# Fitting a minibinder to a helix on a VapC toxin

The surface this binder covers is a short helix and the loop that follows it, on a type II toxin-antitoxin system VapC family toxin from Cyanophyceae. The helix displays glutamates and an arginine beside a nonpolar patch of alanines and leucine.

Target sequence: MSSILLDTHAFIWMAEDDSKLPLSVKSQIESTENVFVSIVSFWEIALKSQKERVFLEIDFNEIEARFALTRFKLLDISIQDTIRVYNLPFYLKEHRDPFDRLLISQAINRSLPLASCDKAFDAYPIEKVWA

Starting binder, 86 residues: QELSEDERRRLRIILRALEEFPSRSLLKSFARSAAFLLRFNPFTEEEKEALEEIAEKAKEAAESGEDVEEAAEKVMEEIRRFLESS

Structure prediction before any mutation:
Amino acid sequence: MSSILLDTHAFIWMAEDDSKLPLSVKSQIESTENVFVSIVSFWEIALKSQKERVFLEIDFNEIEARFALTRFKLLDISIQDTIRVYNLPFYLKEHRDPFDRLLISQAINRSLPLASCDKAFDAYPIEKVWA
Amino acid sequence: QELSEDERRRLRIILRALEEFPSRSLLKSFARSAAFLLRFNPFTEEEKEALEEIAEKAKEAAESGEDVEEAAEKVMEEIRRFLESS
Repeated sequence: MSSILLDTHAFIWMAEDDSKLPLSVKSQIESTENVFVSIVSFWEIALKSQKERVFLEIDFNEIEARFALTRFKLLDISIQDTIRVYNLPFYLKEHRDPFDRLLISQAINRSLPLASCDKAFDAYPIEKVWA
Repeated sequence: QELSEDERRRLRIILRALEEFPSRSLLKSFARSAAFLLRFNPFTEEEKEALEEIAEKAKEAAESGEDVEEAAEKVMEEIRRFLESS
């Protein structure tokens, strides 16, 4: 597999070496040439870290430098991603999360497998990667 | 050859972070990650040697008893020198 997109939790668990990330998924990420993390995930982390204070263990002011120390690549949002969001169906109530809708749209538009344990993503035409 | 645009951009991001938010944890993370990056990126031998030197100084700075801003400045100076020479 030449490319993969991480959802927010998969990124956090990979970065923190958290056991919630299954070993098989971790191995697949480590063997993938291009590993992407969306700017949407950083937006989600920023907002949740303000509310919960303990959403991320490191100081969020350091997040860009810490990301730069990884081999992961940043995936920006394009206008076409927003068009995809506009056309993305609502199959379940939990499909209203704007962070998730943007991640799904980015994955669809770029034909990227998405590393996620979230079953709500199963309704969309994406390749979901999980144990 | 020359350091890629991506690697230069990463080093500039790290430099800016050390300037604004110096921390021993970040210096330690940089030292560990530099060694990893050397294994998986096409650096010239001169670039590898320079980055190894920077990584060593970052490790020493992270472990020193000196003030964190002073420790970070030593590493920042080496990064600036590397960026200007390559």

The binder meets this surface with its first two helices and the loop between them. Each mutant is made from, and compared with, the best design so far, called the working design. Every structure and binding outcome described here is computed, and none is measured.

## 1. S29E/S33F

On the binder's second helix, Ser29 hydrogen-bonds to target Arg66 and Ser33 rests against target Leu69. What happens with glutamate and phenylalanine in their places?

Prediction: The pair is expected to hurt badly and is dropped. The mutant has no reliable placement on the target. Both side chains look complementary to their partners, but they may be too large for the space.

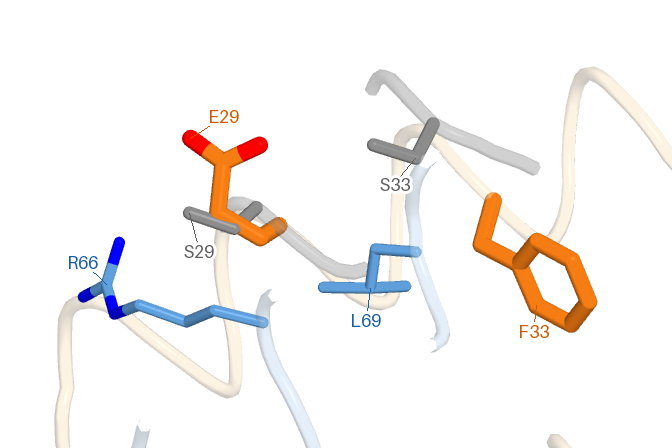
S29E/S33F beside target Arg66 and Leu69, with old side chains in gray, new ones in orange and target residues in blue. Here and below, any dashes link polar atoms that lie close in one sampled model; the text follows the consensus of the predictions, so the two can differ.

## 2. L26T

Binder Leu26, on the second helix, lies against target Ala65. Can the smaller, more polar threonine do its job?

Prediction: This substitution is predicted to be strongly deleterious, so leucine stays. No dependable bound arrangement emerges, suggesting that the interface relies on leucine's nonpolar reach.

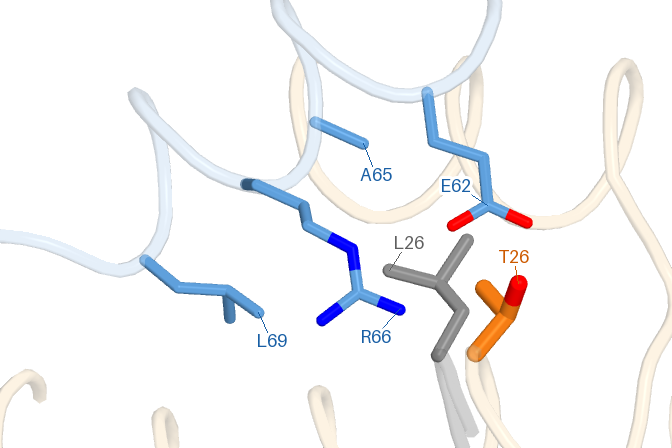
L26T overlaid on the working design's pose, with target Glu62, Ala65, Arg66 and Leu69.

## 3. A17G

Ala17, on the binder's first helix, only grazes target Ala65. What does removing its methyl group do?

Prediction: A17G is expected to help, and this mutant becomes the working design. Gly17 also makes only marginal contact with Ala65, so the contacts do not explain the gain.

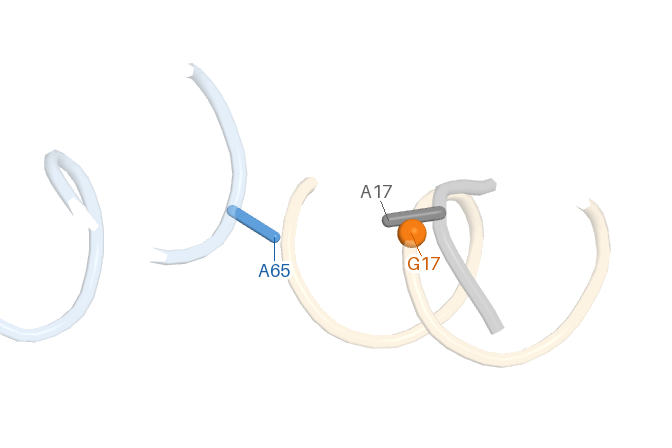
A17G next to target Ala65.

## 4. I14V/S29A

Binder Ile14, on the first helix, touches target Leu69, while Ser29 hydrogen-bonds to target Arg66. How does the design respond to trimming both?

Prediction: Predicted affinity increases, and both substitutions are kept. Val14 still meets Leu69, and Ala29 now lies against Arg66. Binder Arg32 also comes near that arginine, a potentially repulsive pairing. The serine's hydrogen bond appears dispensable, although neither substitution can be credited alone.

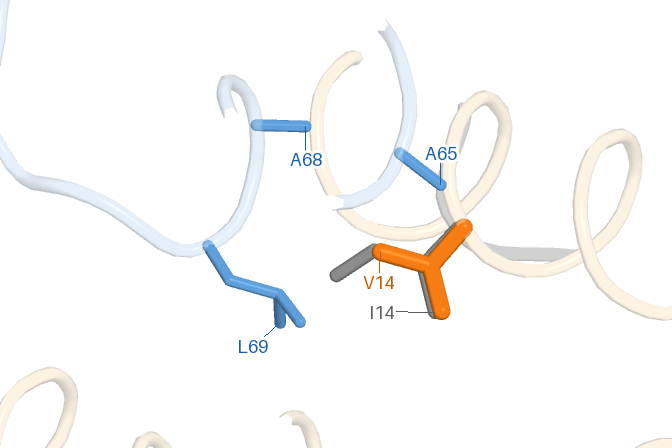
I14V with target Ala65, Ala68 and Leu69.

## 5. S23N/S25H

Ser23, in the binder's connecting loop, hydrogen-bonds to target Glu62. Ser25, early in the second helix, bonds to target Glu62 and Arg66. Can larger polar residues stand in?

Prediction: Together they are predicted to be very harmful, and the serines remain. Asn23 keeps a bond to Glu62, but His25 only brushes its two partners. Losing the Ser25 hydrogen bonds is the likeliest cause.

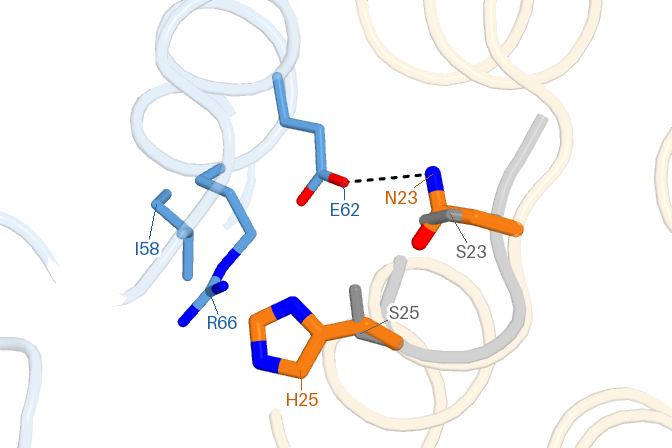
S23N/S25H with target Ile58, Glu62 and Arg66.

## 6. F21Y/F30V

Binder Phe21, in the loop, sits against target Asn61, and Phe30, on the second helix, against target Leu69. What if the first gains a hydroxyl and the second shrinks to valine?

Prediction: The combination is predicted to be beneficial and is carried forward. Both residues keep their partners. Binder Arg10 gains a hydrogen bond to the backbone of target Phe67, while binder Phe36 loses contact with target Arg71. The helices may settle a little differently, though the two substitutions' effects cannot be separated.

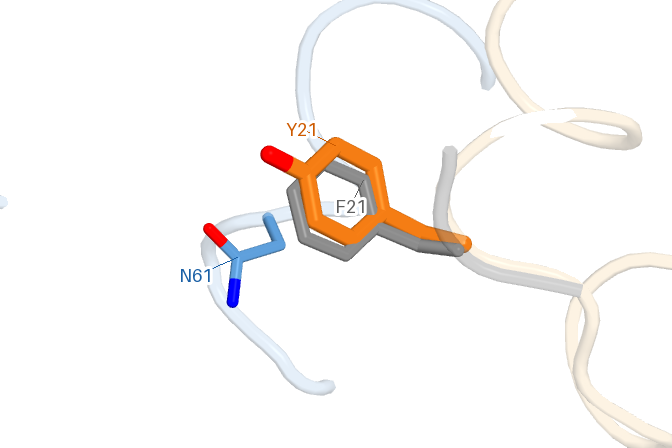
F21Y beside target Asn61.

## 7. F40N

Phe40, far along the binder's second helix, has no lasting contact with the target. Does a polar asparagine there matter?

Prediction: F40N is predicted to be neutral, and the working design is unchanged. Asn40 makes no stable contact either, consistent with a position outside the interface.

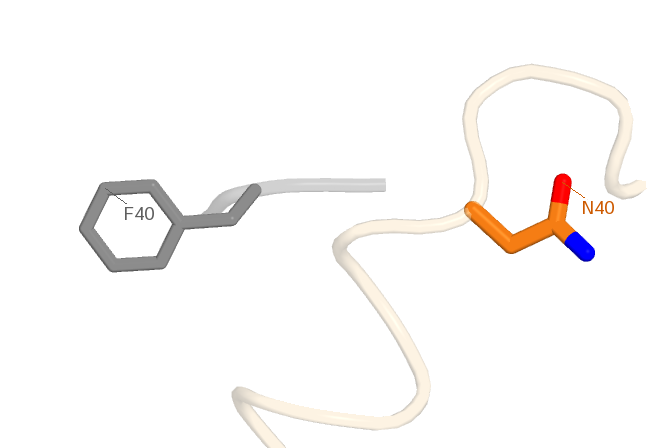
F40N, with the earlier binder overlaid on the mutant's pose and no target residue near enough to show.

## 8. R10K/I13F

On the first helix, binder Arg10 lies against target Ala68 and hydrogen-bonds to the target backbone at Phe67, Ala68, Thr70 and Phe72. Binder Ile13 touches target Glu64 and Ala68. How do lysine and phenylalanine compare?

Prediction: Predicted affinity decreases, and the pair is set aside. Lys10 still touches Ala68 but bonds only to Thr70. Phe13 retains both partners, while binder Ala29 loses target Arg66. Lysine preserves the charge, but its amine probably cannot span the backbone oxygens as arginine's broad guanidinium group does.

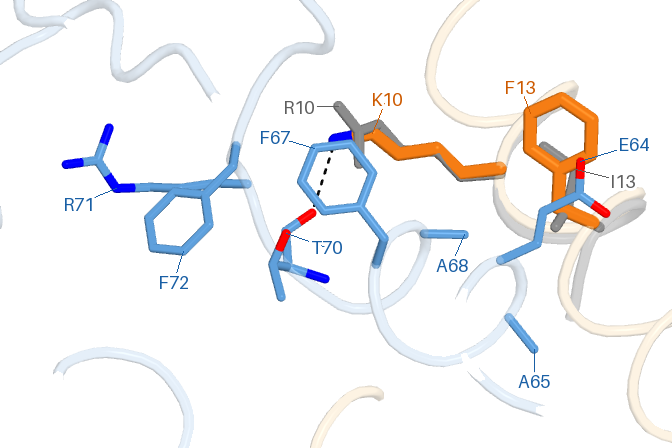
R10K/I13F with target Glu64, Phe67, Ala68, Thr70 and Phe72.

## 9. L26F

Binder Leu26 now contacts target Ala65 and Arg66. What does a larger hydrophobic side chain bring?

Prediction: L26F is expected to hurt and is not kept. Phe26 reaches target Leu69 as well, and binder Val14 gains contact with target Ala68, but binder Arg10 loses its bond to the Ala68 backbone. The ring may nudge the binder out of its preferred fit despite the added contacts.

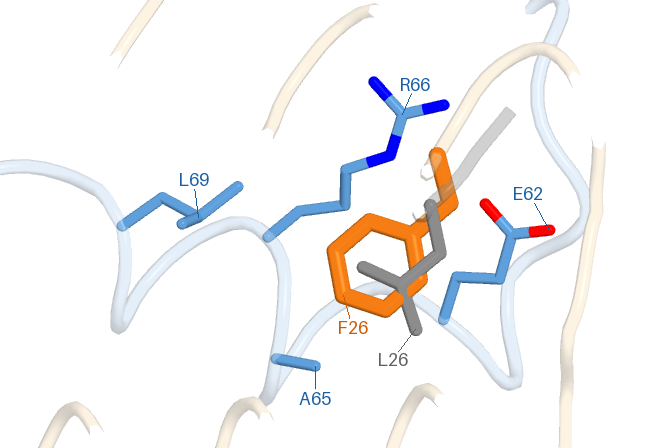
L26F among target Glu62, Ala65, Arg66 and Leu69.

## 10. A29E/S33M

Binder Ala29 rests on target Arg66, and Ser33 on target Leu69. How does glutamate fare at position 29 with a flexible methionine at 33?

Prediction: Predicted affinity decreases sharply, so the working design stands. Met33 touches Leu69, but Glu29 only skims Arg66 and Leu69, forming no salt bridge. Binder Leu26 also loses contact with Arg66. As in the first mutant, crowding is a plausible cause.

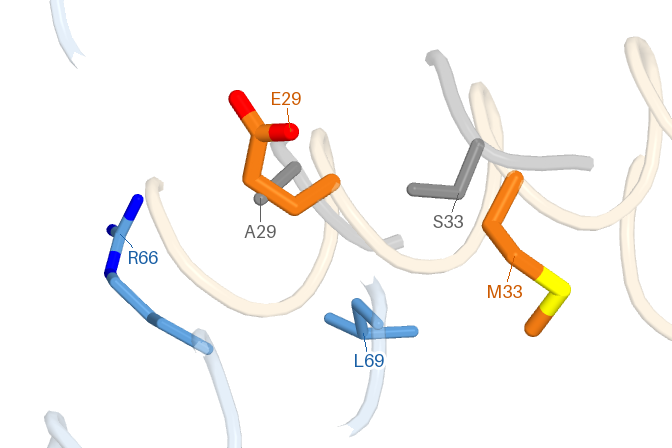
A29E/S33M facing target Arg66 and Leu69.

## 11. R10H/I13L

Binder Arg10 bonds to the backbone around the end of the target helix, and Ile13 covers target Glu64 and Ala68. What follows from histidine and leucine here?

Prediction: The mutant is predicted to be highly deleterious and is discarded. His10 touches Ala68 and keeps only the bond to its backbone. Leu13 holds the same partners as isoleucine, while binder Val30 loses target Leu69. Histidine is probably too short to reproduce arginine's network.

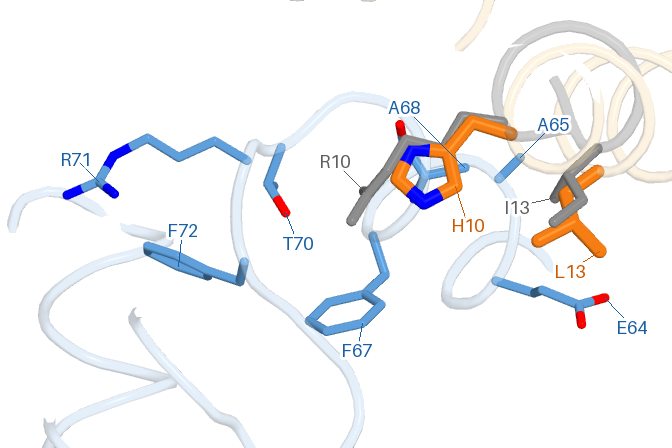
R10H/I13L with target Glu64, Phe67, Ala68, Thr70 and Phe72.

## 12. L26N/S33M

Binder Leu26 sits against target Ala65 and Arg66, and Ser33 against target Leu69. What if the first turns polar and the second hydrophobic?

Prediction: This exchange is expected to hurt greatly, and neither substitution is adopted. The binder's position on the target becomes uncertain. That echoes L26T and fits a need for nonpolar contact at position 26, though methionine may contribute too.

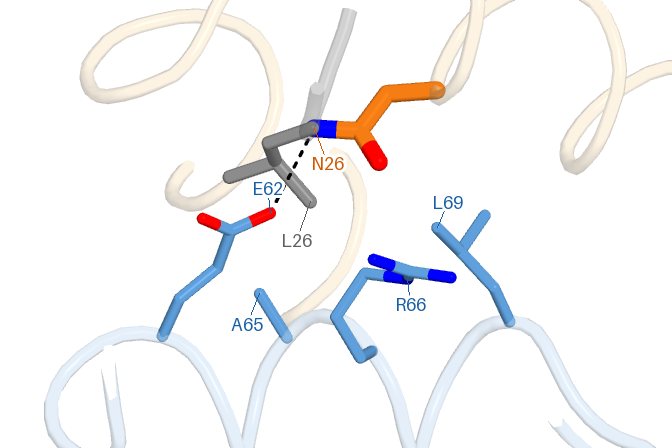
L26N with target Glu62, Ala65, Arg66 and Leu69.

## 13. Q1S/S33A

Gln1, at the binder's amino terminus, makes no persistent target contact, while Ser33 touches target Leu69. What comes of serine at the terminus and alanine at 33?

Prediction: The pair is predicted to be helpful and joins the working design. Ser1 still has no regular partner, and Ala33 stays against Leu69. A methyl group plausibly suits leucine better than a hydroxyl does, without adding bulk, but S33A is not tested alone.

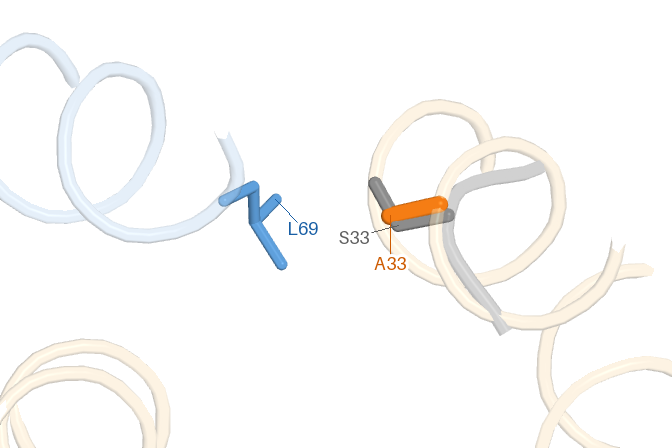
S33A beside target Leu69.

## 14. R10Q/S25A

Binder Arg10 now bonds to the backbone of target Phe67, Thr70 and Phe72 and lies against Ala68 and Arg71. Binder Ser25 hydrogen-bonds to target Arg66. Are glutamine and alanine adequate replacements?

Prediction: They are predicted to be severely harmful and are rejected. Gln10 keeps only the packing against Ala68, and Ala25 scarcely reaches target Glu62 and Arg66. Hydrogen bonds vanish at both sites, and either loss could account for the drop.

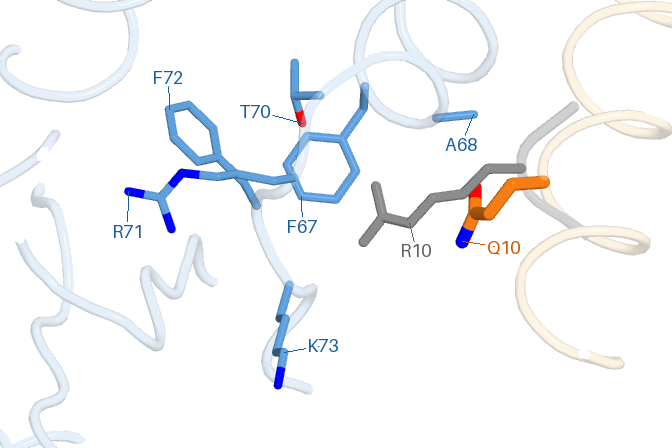
R10Q with target Phe67, Ala68, Thr70, Arg71 and Phe72.

## 15. L11Q/R24Y

Neither Leu11, on the binder's first helix, nor Arg24, on its second, consistently touches the target. What effect do glutamine and tyrosine have?

Prediction: Predicted affinity decreases steeply, and the original residues stay. The mutant cannot be placed on the target with confidence. Direct contacts offer no explanation, although Leu11 might support the binder's own fold.

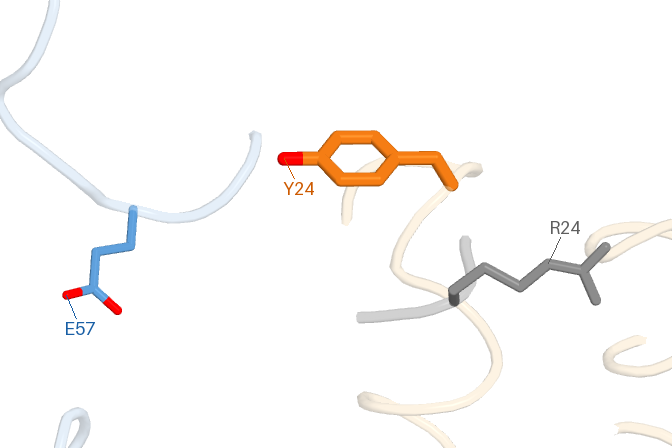
R24Y overlaid on the working design's pose, near target Glu57.

## 16. F40N

Binder Phe40 still lacks a stable target partner. Does asparagine behave differently now that the same helix carries Ala33?

Prediction: The substitution is predicted to be harmless, but brings no clear gain and is left out. Asn40 again forms no lasting contact.

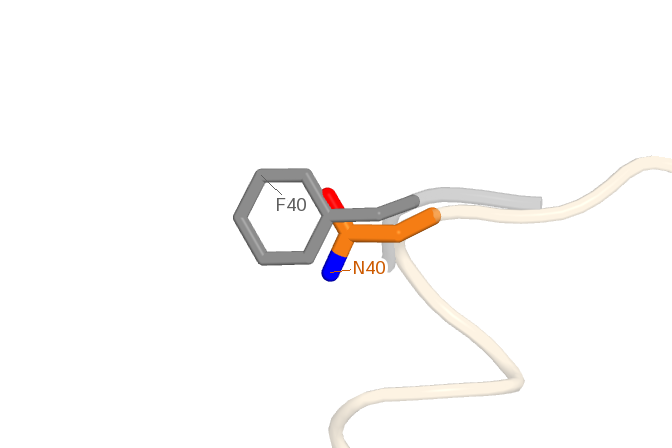
F40N, with no target residue close enough to draw.

## 17. K59R/A62S

Binder Lys59 and Ala62 lie on the third helix, without sustained target contact. Do arginine and serine there alter anything?

Prediction: Predicted affinity stays about level, and the working design is retained. Neither new residue engages the target, presumably because this helix serves mainly as a scaffold.

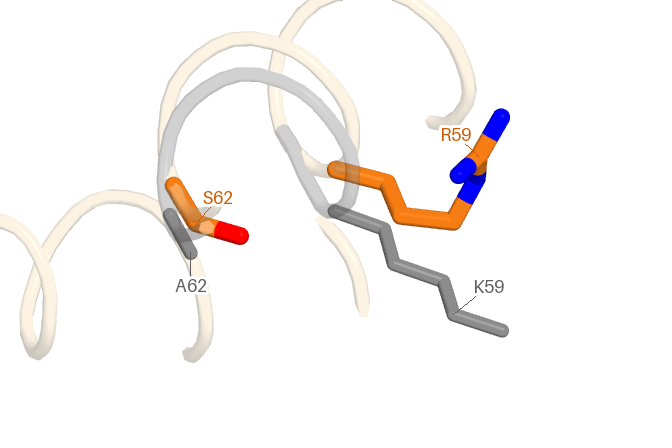
K59R/A62S on the binder, with no target residue in range.

## 18. F40N/G65D

Binder Gly65, in the loop after the third helix, has no regular target contact, and neither does Phe40. What happens when an aspartate at 65 accompanies F40N?

Prediction: The pair is predicted to be neutral and is not carried forward. Neither Asn40 nor Asp65 finds a steady partner, which probably explains why so little changes.

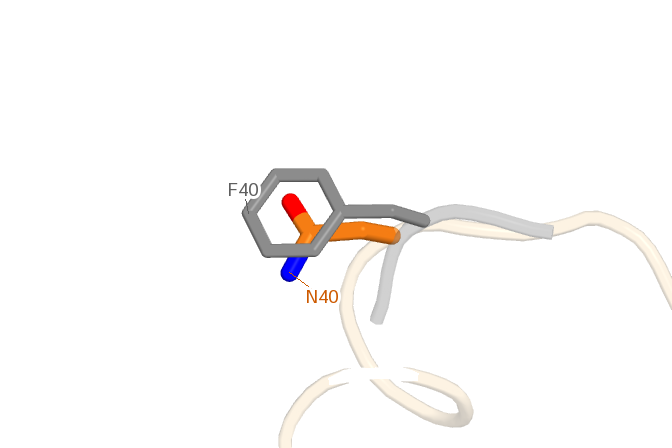
The F40N site in the double mutant, with no target residue near enough to appear.

## The final design

The best design overall is mutant 13, which carries Q1S/I14V/A17G/F21Y/S29A/F30V/S33A relative to the start. Its predicted binding is far better than the starting design's, and its interface is modelled with confidence.

Final sequence: SELSEDERRRLRIVLRGLEEYPSRSLLKAVARAAAFLLRFNPFTEEEKEALEEIAEKAKEAAESGEDVEEAAEKVMEEIRRFLESS

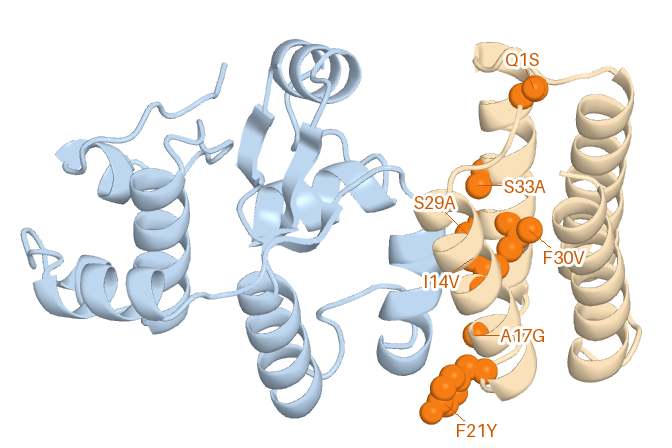
The whole final complex, with the target in pale blue, the binder in pale orange and side chains that differ from the start as orange spheres.

## What this target wants from a binder

The predictions favor hydrogen bonds on either side of a snug nonpolar center. On one side, binder Arg10 reaches the backbone of target Phe67, Thr70 and Phe72. On the other, binder Ser23 and Ser25 bond to target Glu62 and Arg66. Every mutant replacing these residues has lower predicted affinity, although each changes two positions at once.

In the center, binder position 26 favors leucine against target Ala65 and Arg66, since threonine and phenylalanine are each predicted to be harmful alone. Binder Ile13 covers target Glu64 and Ala68, and an aromatic ring at binder position 21 meets target Asn61. Elsewhere, the favored binder residues are compact: Val14, Val30 and Ala33 around target Leu69, Ala29 against target Arg66, and Gly17 near target Ala65.

The predictions argue against polar residues at binder position 26 and against enlarging positions 29 and 33 together, even with an apparently matching charge. The substitutions tried at binder positions 40, 59, 62 and 65 make little difference, but L11Q/R24Y cautions against assuming that residues without target contacts are free to change.